Biochemist: Which surface of the target does this nanobody cover?

Structural biologist: A patch of the FDX-ACB domain of the phenylalanine--tRNA ligase beta subunit from Rickettsia typhi, made up of the start of a helix, nearby strands and their adjoining loops. The structures and binding effects here are all computed predictions, not experimental measurements.

Biochemist: The target sequence is: SDFQANFRDYSFIVNQDHRVGEIISYINNFNKNLVKSVMLFDIYSGDKLPEGKKSISIKIELQADDRTLSETDLNAFSQDLVESISQKFQGTLR

The starting nanobody is: QVQLVESGGGLVQPGGSLRLSCAASGFNFSKYIMNWVRQPPGKGLEWVSDISSNGKDTTYVDSVEGRFTIIRDNDKKMVYLQMTSLKTEDTAVYYCAKDGEDDDPGSSFHEGQGTQVTVSS

Backbone model:
């Protein structure tokens, strides 16, 4: 694509038994037109989290084929993603 | 203390095969989902594969599905990644990683030096 890519970082708190690969695959397929890559940079399960939970930190590369994404587009994507992760994995944004 | 030690990397031609090993110690290995992740030159970490604690369920990133197989041996506390039909884009440092609850707060999910895989003609 000739249009600028945007990167957004997310940390989701999920139940410890959820598979990292399942979550990443879900995000890659959540919006194939916009999600170009998902980069994992941390899995955390320390005492700052509720018992039985882990935190997964990712960076998502977002890019449209036909335009540069606006702040409104990026915020709408983030809202849709957070809601979808909450419904699919009972995950919450950290 | 959790230790994960990767080995088995090397230089291989496209179409070739390698088997990576990961020796685990310092935690109850059989209770945890285990992962392979990789870091291509000049890029961030990419998740590759995982395997359930009992070894019955596996998943793979699309680009390696059908070519890579993750295997575990809970008695020996080992994870393996059998790689076949290797491509130049598989060049990376490969790390195994523990998933699930961890007693070491704030730890990175990759430990040690990893093992270098280079696919070049």
């Amino acid at each position: 694509s000739d249009f600028q890519a945007n990167f957004r970082d997310y940390s989701f708190i999920v139940n410890q038994d959820h598979r990292v690969g399942e979550i990443i695959s879900y995000i890659n397929n959540f919006n194939k037109n916009l999600v170009k890559s998902v980069m994992l940079f941390d899995i955390y399960s320390g005492d700052k989290l509720p018992e039985g939970k882990k935190s997964i930190s990712i960076k998502i590369e977002l890019q449209a084929d036909d335009r540069t994404l606006s702040e409104t587009d990026l915020n709408a994507f983030s809202q849709d993603l957070v809601e979808s992760i909450s419904q699919k994995f009972q995950g919450t944004l950290r | 203390q959790v230790q994960l030690v990767e080995s088995g990397g090397g230089l291989v031609q496209p179409g070739g095969s390698l088997r990576l090993s990961c020796a685990a110690s310092g935690f109850n290995f059989s209770k945890y989902i285990m992962n392979w992740v990789r870091q291509p030159p000049g890029k961030g970490l990419e998740w590759v594969s995982d395997i359930s604690s009992n070894g019955k369920d596996t998943t793979y990133v699309d680009s390696v599905e059908g070519r890579f197989t993750i295997i575990r041996d809970n008695d020996k506390k080992m994870v393996y990644l059998q790689m076949t039909s290797l491509k130049t884009e598989d060049t990376a440092v490969y790390y195994c990683a523990k998933d699930g609850e961890d007693d070491d707060p704030g730890s990175s999910f990759h430990e040690g030096q990893g093992t270098q895989v280079t696919v070049s003609s």

Numbering runs sequentially along each chain, with no antibody scheme. How do the two meet?

Structural biologist: Binder Asp50 and Asp99 form salt bridges with target Arg19 and Lys54, respectively. Binder Trp47 rests on Gly21 and Ile24 of the target helix, and binder Phe109 lies along the target strand from Leu40 to Ile43.

Biochemist: Is binding lost with E101N?

Structural biologist: No, a large gain is predicted. Binder Glu101 lay against target Gln16 and hydrogen-bonded to it through its backbone, whereas the Asn101 backbone bonds to target Ser45. Binder Asp102 gains hydrogen bonds to target Gln16 and the Gly52 backbone, although it also nears the like-charged Glu51. Shedding a negative charge may help this acidic binder loop settle there. This becomes the working design.

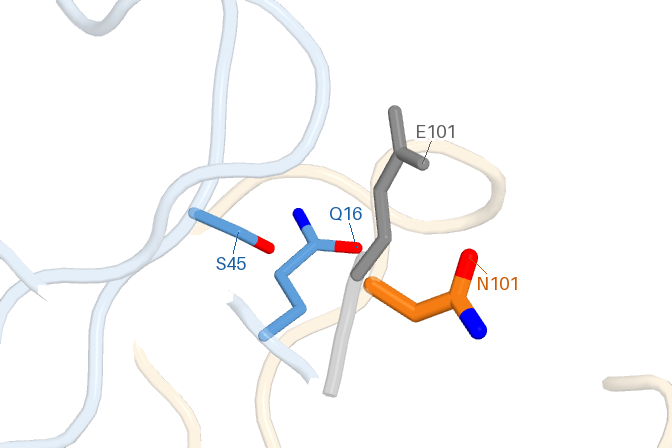
E101N near target Gln16 and Ser45, with the old side chain gray, the new one orange and target residues blue. Throughout, dashed lines are the polar contacts of just the one model drawn; only those that persist from model to model count as bonds in the text.

Biochemist: What does D50T do to the binder's affinity?

Structural biologist: It lowers the predicted affinity sharply. Binder Asp50 pairs with target Arg19 and hydrogen-bonds to the Gly21 backbone, at the start of the helix, where a negative charge is generally welcome. With threonine, no reliable binding arrangement emerges, plausibly because a hydroxyl cannot replace that charge. Asp50 stays.

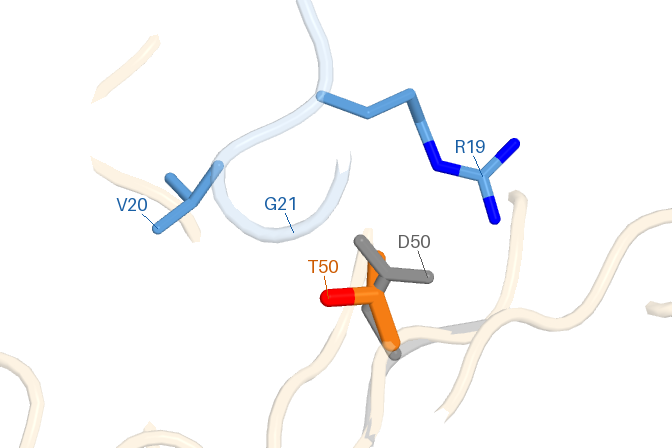
D50T laid onto the earlier design's pose, with target Arg19, Val20 and Gly21.

Biochemist: Is the interaction likely to be reinforced by G100Q?

Structural biologist: No, it is predicted to be badly undermined. Binder Gly100 only grazes the target. Gln100 makes backbone-to-backbone hydrogen bonds with target Ile43 and Ser45 and leans on Tyr44, but the binder shifts. Its Trp47 gains contact with target Val20, while its Asn101 and Asp102 lose their bonds to target Ser45 and Gln16. The new contacts apparently don't repay that rearrangement, so glutamine is dropped.

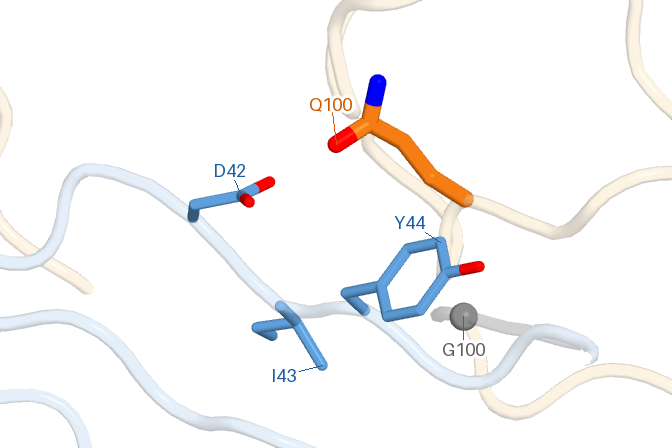
G100Q with the old binder laid onto the new pose, beside target Asp42, Ile43 and Tyr44.

Biochemist: Is binding lost with I33M and D99F together?

Structural biologist: Yes, predicted binding declines steeply. In the working design, Ile33 rests against target Arg19 and Asp99 pairs with target Lys54. The variant cannot be placed on the target with confidence. Phenylalanine cannot form that salt bridge, which is a plausible cause, but the substitutions come together and either could be responsible. Neither is kept.

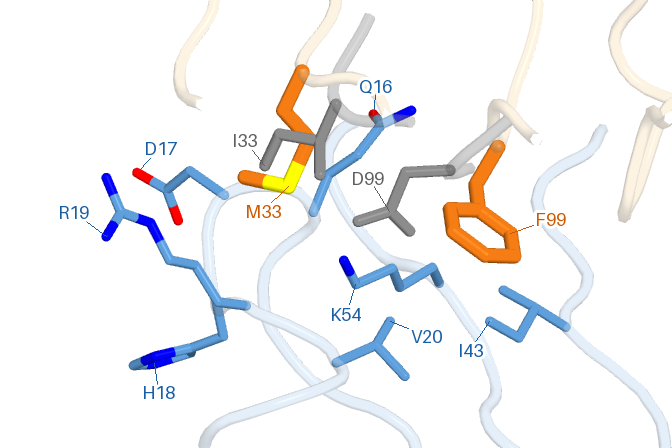
D99F and I33M, with target residues including Gln16, Arg19, Ile43 and Lys54.

Biochemist: What does G100H do to affinity?

Structural biologist: It lowers it in the prediction. Like glycine, histidine only brushes target Gln16, Ser45 and Lys54. Meanwhile, binder Asn101 loses its bond to target Ser45, and binder Asp102 its bond to target Gln16. Glutamine cost the same bonds, which suggests that a large polar side chain here disturbs the neighbouring loop residues. The working design is unchanged.

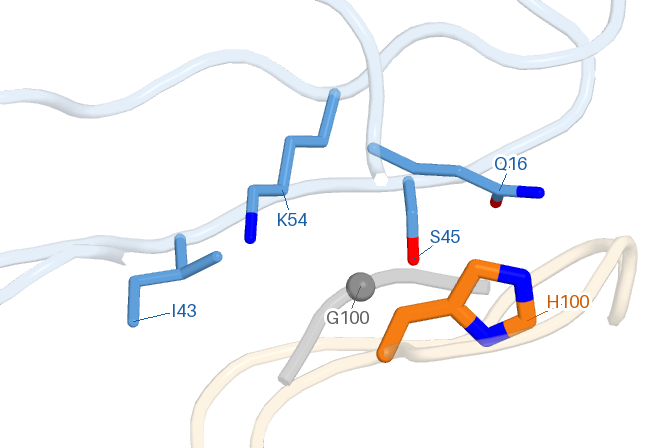
G100H among target Gln16, Ile43, Ser45 and Lys54.

Biochemist: Are D102L and G106Y likely to reinforce the interaction?

Structural biologist: No, they are expected to weaken it greatly. Binder Asp102 hydrogen-bonds to target Gln16 and the Gly52 backbone, but leucine, with no polar group on its side chain, merely skims target Ser45. Binder Gly106 has a backbone-to-backbone bond with that serine, while tyrosine finds no lasting contact. Binder Ser108 also comes away from target Ile43. Both substitutions remove hydrogen bonds, so I can't apportion the damage, and both are set aside.

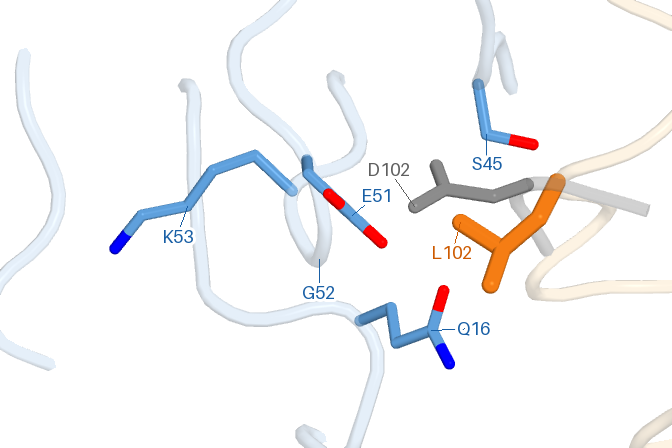
D102L beside target Gln16, Ser45, Glu51, Gly52 and Lys53.

Biochemist: Is binding lost with D50E?

Structural biologist: Yes, modelled binding falls a long way. Glutamate keeps the salt bridge to target Arg19 and the bond to the Gly21 backbone, and even adds one to the Val20 backbone. Elsewhere, however, binder Ser108 loses its hydrogen bond and packing with target Ile43. My inference is that the extra methylene satisfies the helix at the expense of the fit along the strand. Aspartate is retained.

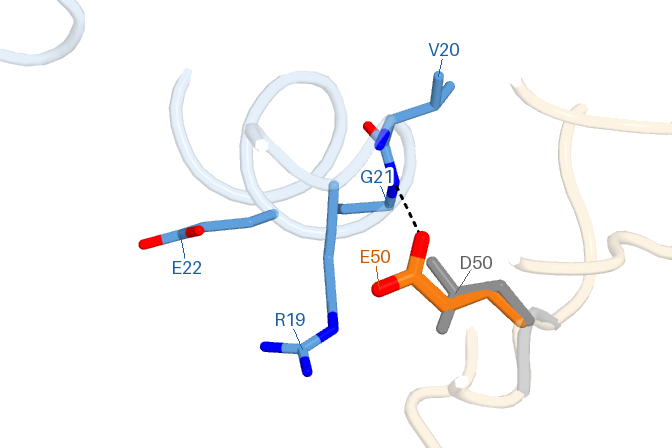
D50E next to target Arg19, Val20, Gly21 and Glu22.

Biochemist: What does N101D do to affinity?

Structural biologist: It cuts the computed affinity heavily. The backbone bond to target Ser45 survives, but binder Asp102 loses its bond to target Gln16, and binder Ser108 lets go of target Ile43. Aspartate and asparagine are nearly the same shape, so charge is the likely culprit in a loop already crowded with acids. Asn101 stays.

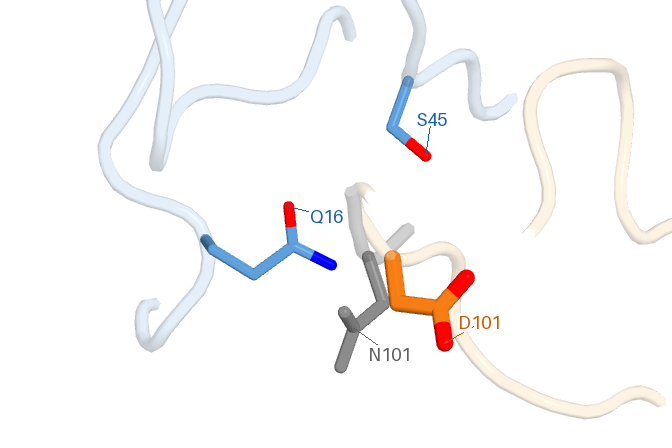
N101D with target Gln16 and Ser45.

Biochemist: Is D50S likely to strengthen the interaction?

Structural biologist: No, the prediction is a much weaker one, with no dependable placement of the binder. Serine can hydrogen-bond, but it is short and neutral, and cannot reproduce aspartate's salt bridge with target Arg19. It presumably suffers for the same reason as threonine, and is not carried forward.

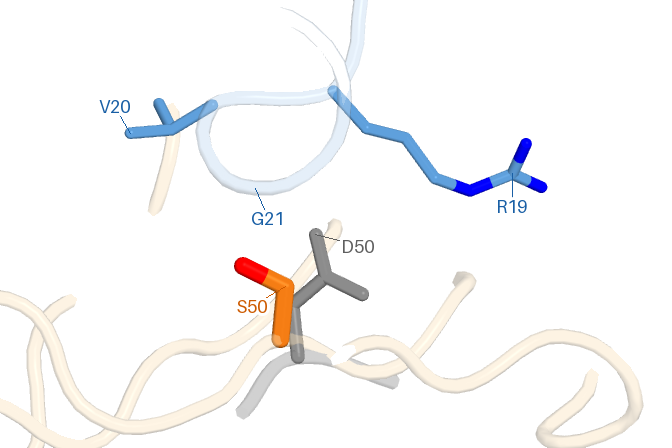
D50S near target Arg19, Val20 and Gly21.

Biochemist: Is binding lost with G106H?

Structural biologist: Yes, a large decline is predicted. Binder Gly106 bonds backbone to backbone with target Ser45, and with histidine the complex has no well-defined arrangement. Glycine may allow a close approach or a backbone bend that bulky residues resist. That would also fit the design containing tyrosine here, though it carried another substitution. Gly106 remains.

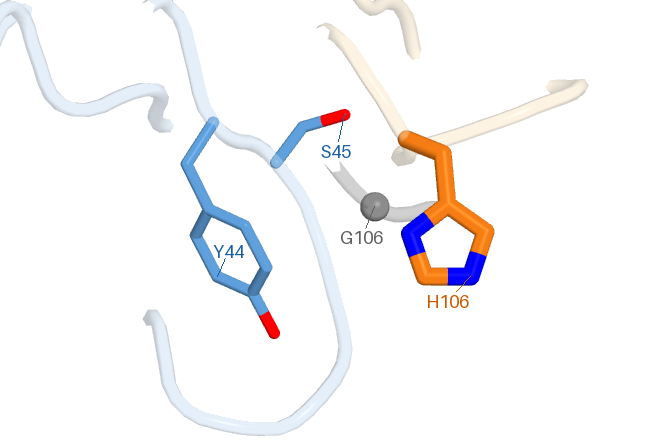
G106H laid onto the earlier design's pose, beside target Tyr44 and Ser45.

Biochemist: How does D50L affect affinity?

Structural biologist: It greatly reduces the expected affinity, and the binder's position becomes uncertain. Leucine branches much as aspartate does, but its side chain offers neither a charge for target Arg19 nor an acceptor for the Gly21 backbone. Similar shape seems insufficient, so the working design stands.

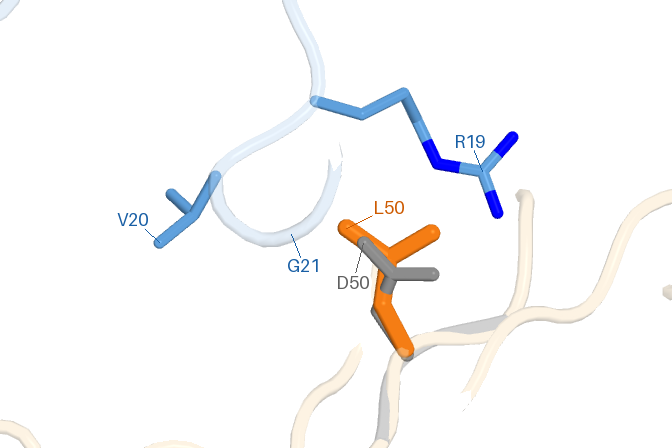
D50L superimposed on the earlier design's pose, with target Arg19, Val20 and Gly21.

Biochemist: Is the interaction likely to be reinforced by D99Y with F109K?

Structural biologist: No, it is predicted to be severely undermined. Tyrosine removes the charge that pairs with target Lys54, and lysine replaces the aromatic ring covering target Leu40 through Ile43 with a flexible, charged chain. No convincing complex results. Either loss might be enough, and this design can't separate them. Neither substitution is adopted.

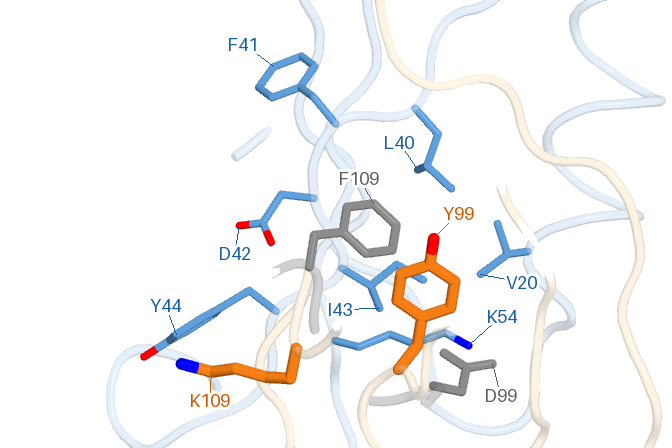
D99Y and F109K laid onto the earlier design's pose, with target Val20, Leu40 through Tyr44, and Lys54.

Biochemist: Is binding lost with T58Q?

Structural biologist: No, predicted binding improves. Threonine and glutamine both make only glancing contact with target Arg19. Binder Ile33 actually loses its packing against that arginine, and binder Asp50 its bond to the target Gly21 backbone, so the contacts don't explain the gain. T58Q joins E101N in the working design.

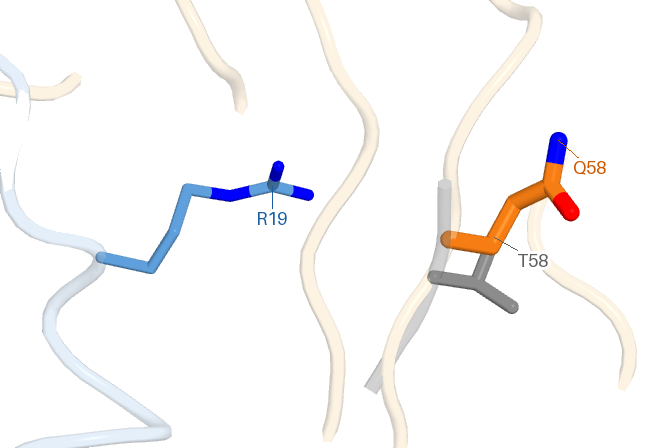
T58Q beside target Arg19.

Biochemist: What do N35I and G100V do to affinity?

Structural biologist: Together they raise it in the prediction. Binder Ile35, like the asparagine before it, hardly reaches target Val20 and Ile43. Val100 nestles against target Ile43, Ser45 and Lys54, which glycine only grazed. Binder Ile33 and Asp50 now pack against target Arg19, and Asp50 regains its bond to target Gly21, though binder Asp57 loses its backbone bond to the arginine.

Compact, nonpolar valine may suit the target's isoleucine and the hydrocarbon stem of its lysine better than glutamine or histidine did. Still, neither substitution appears alone, so the credit belongs to the pair. Both enter the working design.

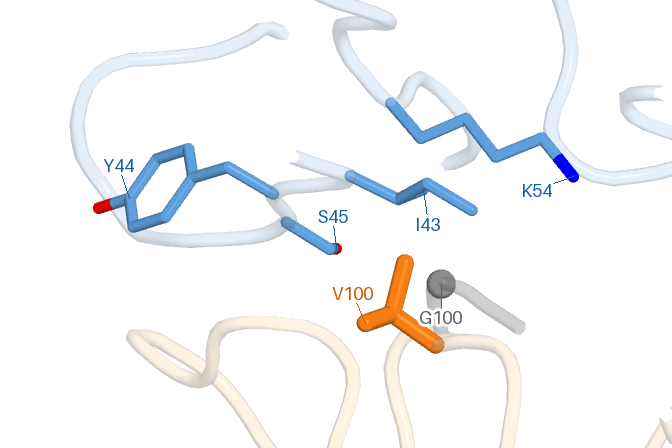
G100V with target Ile43, Tyr44, Ser45 and Lys54.

Biochemist: Is D50M likely to reinforce the interaction?

Structural biologist: No, it is expected to weaken it drastically. Binder Asp50 now supplies packing and a salt bridge at target Arg19, plus the bond to the Gly21 backbone, and the methionine design has no trustworthy bound arrangement. A flexible, uncharged chain might pack, but presumably cannot make up for the polar interactions. Asp50 is kept.

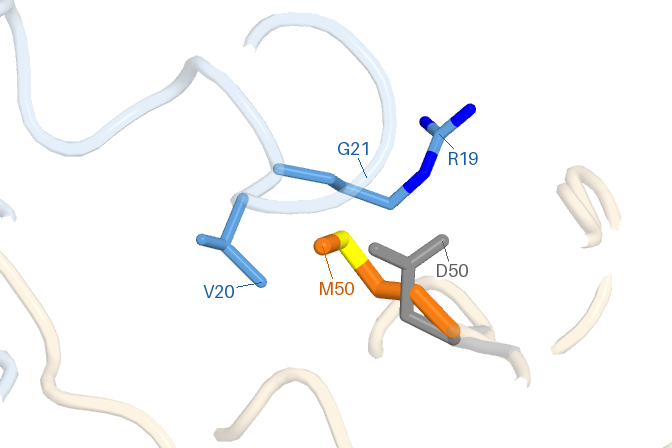
D50M laid onto the earlier design's pose, near target Arg19, Val20 and Gly21.

Biochemist: Is binding lost with N101E?

Structural biologist: Yes, computed binding declines. In this working design, Asn101 only lightly touches target Gln16 and Ser45, and glutamate does likewise, but binder Thr59 loses a hydrogen bond to target Arg19. The local contacts explain little. Both acidic residues fare worse than asparagine here, however, which again points to unwelcome negative charge. Asn101 stays.

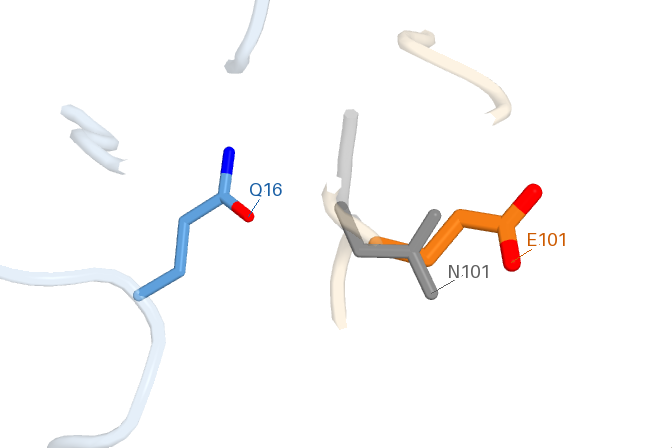
N101E next to target Gln16.

Biochemist: Which design ranks highest overall?

Structural biologist: The one carrying N35I, T58Q, G100V and E101N. It is predicted to bind far better than the start, and its interface is modelled with confidence.

Its sequence is: QVQLVESGGGLVQPGGSLRLSCAASGFNFSKYIMIWVRQPPGKGLEWVSDISSNGKDQTYVDSVEGRFTIIRDNDKKMVYLQMTSLKTEDTAVYYCAKDVNDDDPGSSFHEGQGTQVTVSS

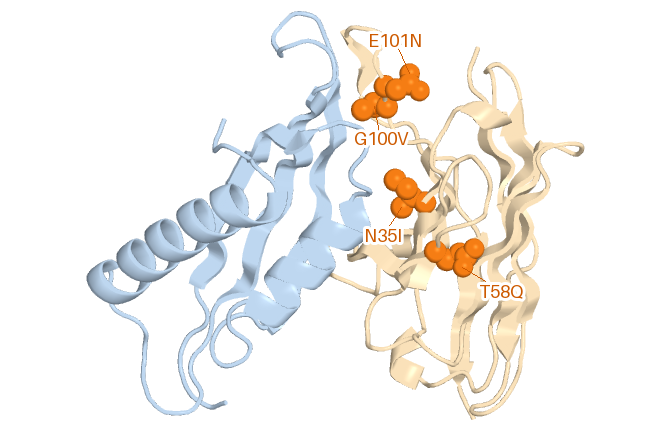
The whole final complex, with the target pale blue, the binder pale orange and side chains that differ from the start as orange spheres.

Biochemist: So what does this target want from a binder?

Structural biologist: Most clearly, the predictions favor aspartate at binder position 50, facing target Arg19 and the start of the helix. Both charge and length appear to matter, since threonine, serine, leucine, methionine and even glutamate all fare far worse. Nearby, binder Ile33 and Thr59 engage the same arginine, and Trp47 covers the helix.

In the binder's long loop, they favor neutral asparagine over an acid at 101, and glycine at 106, whose backbone pairs with target Ser45. Compact valine at 100 is favored together with isoleucine at 35. Glutamine at 58 also helps, for no evident structural reason.

The case for keeping binder Asp99 opposite target Lys54, Asp102 opposite target Gln16 and Gly52, and aromatic Phe109 along the target strand is more tentative, because each is replaced only alongside another substitution. Overall, the predictions favor preserving the salt bridges and backbone pairing, while avoiding large polar side chains at 100, negative charge at 101 and bulk at 106.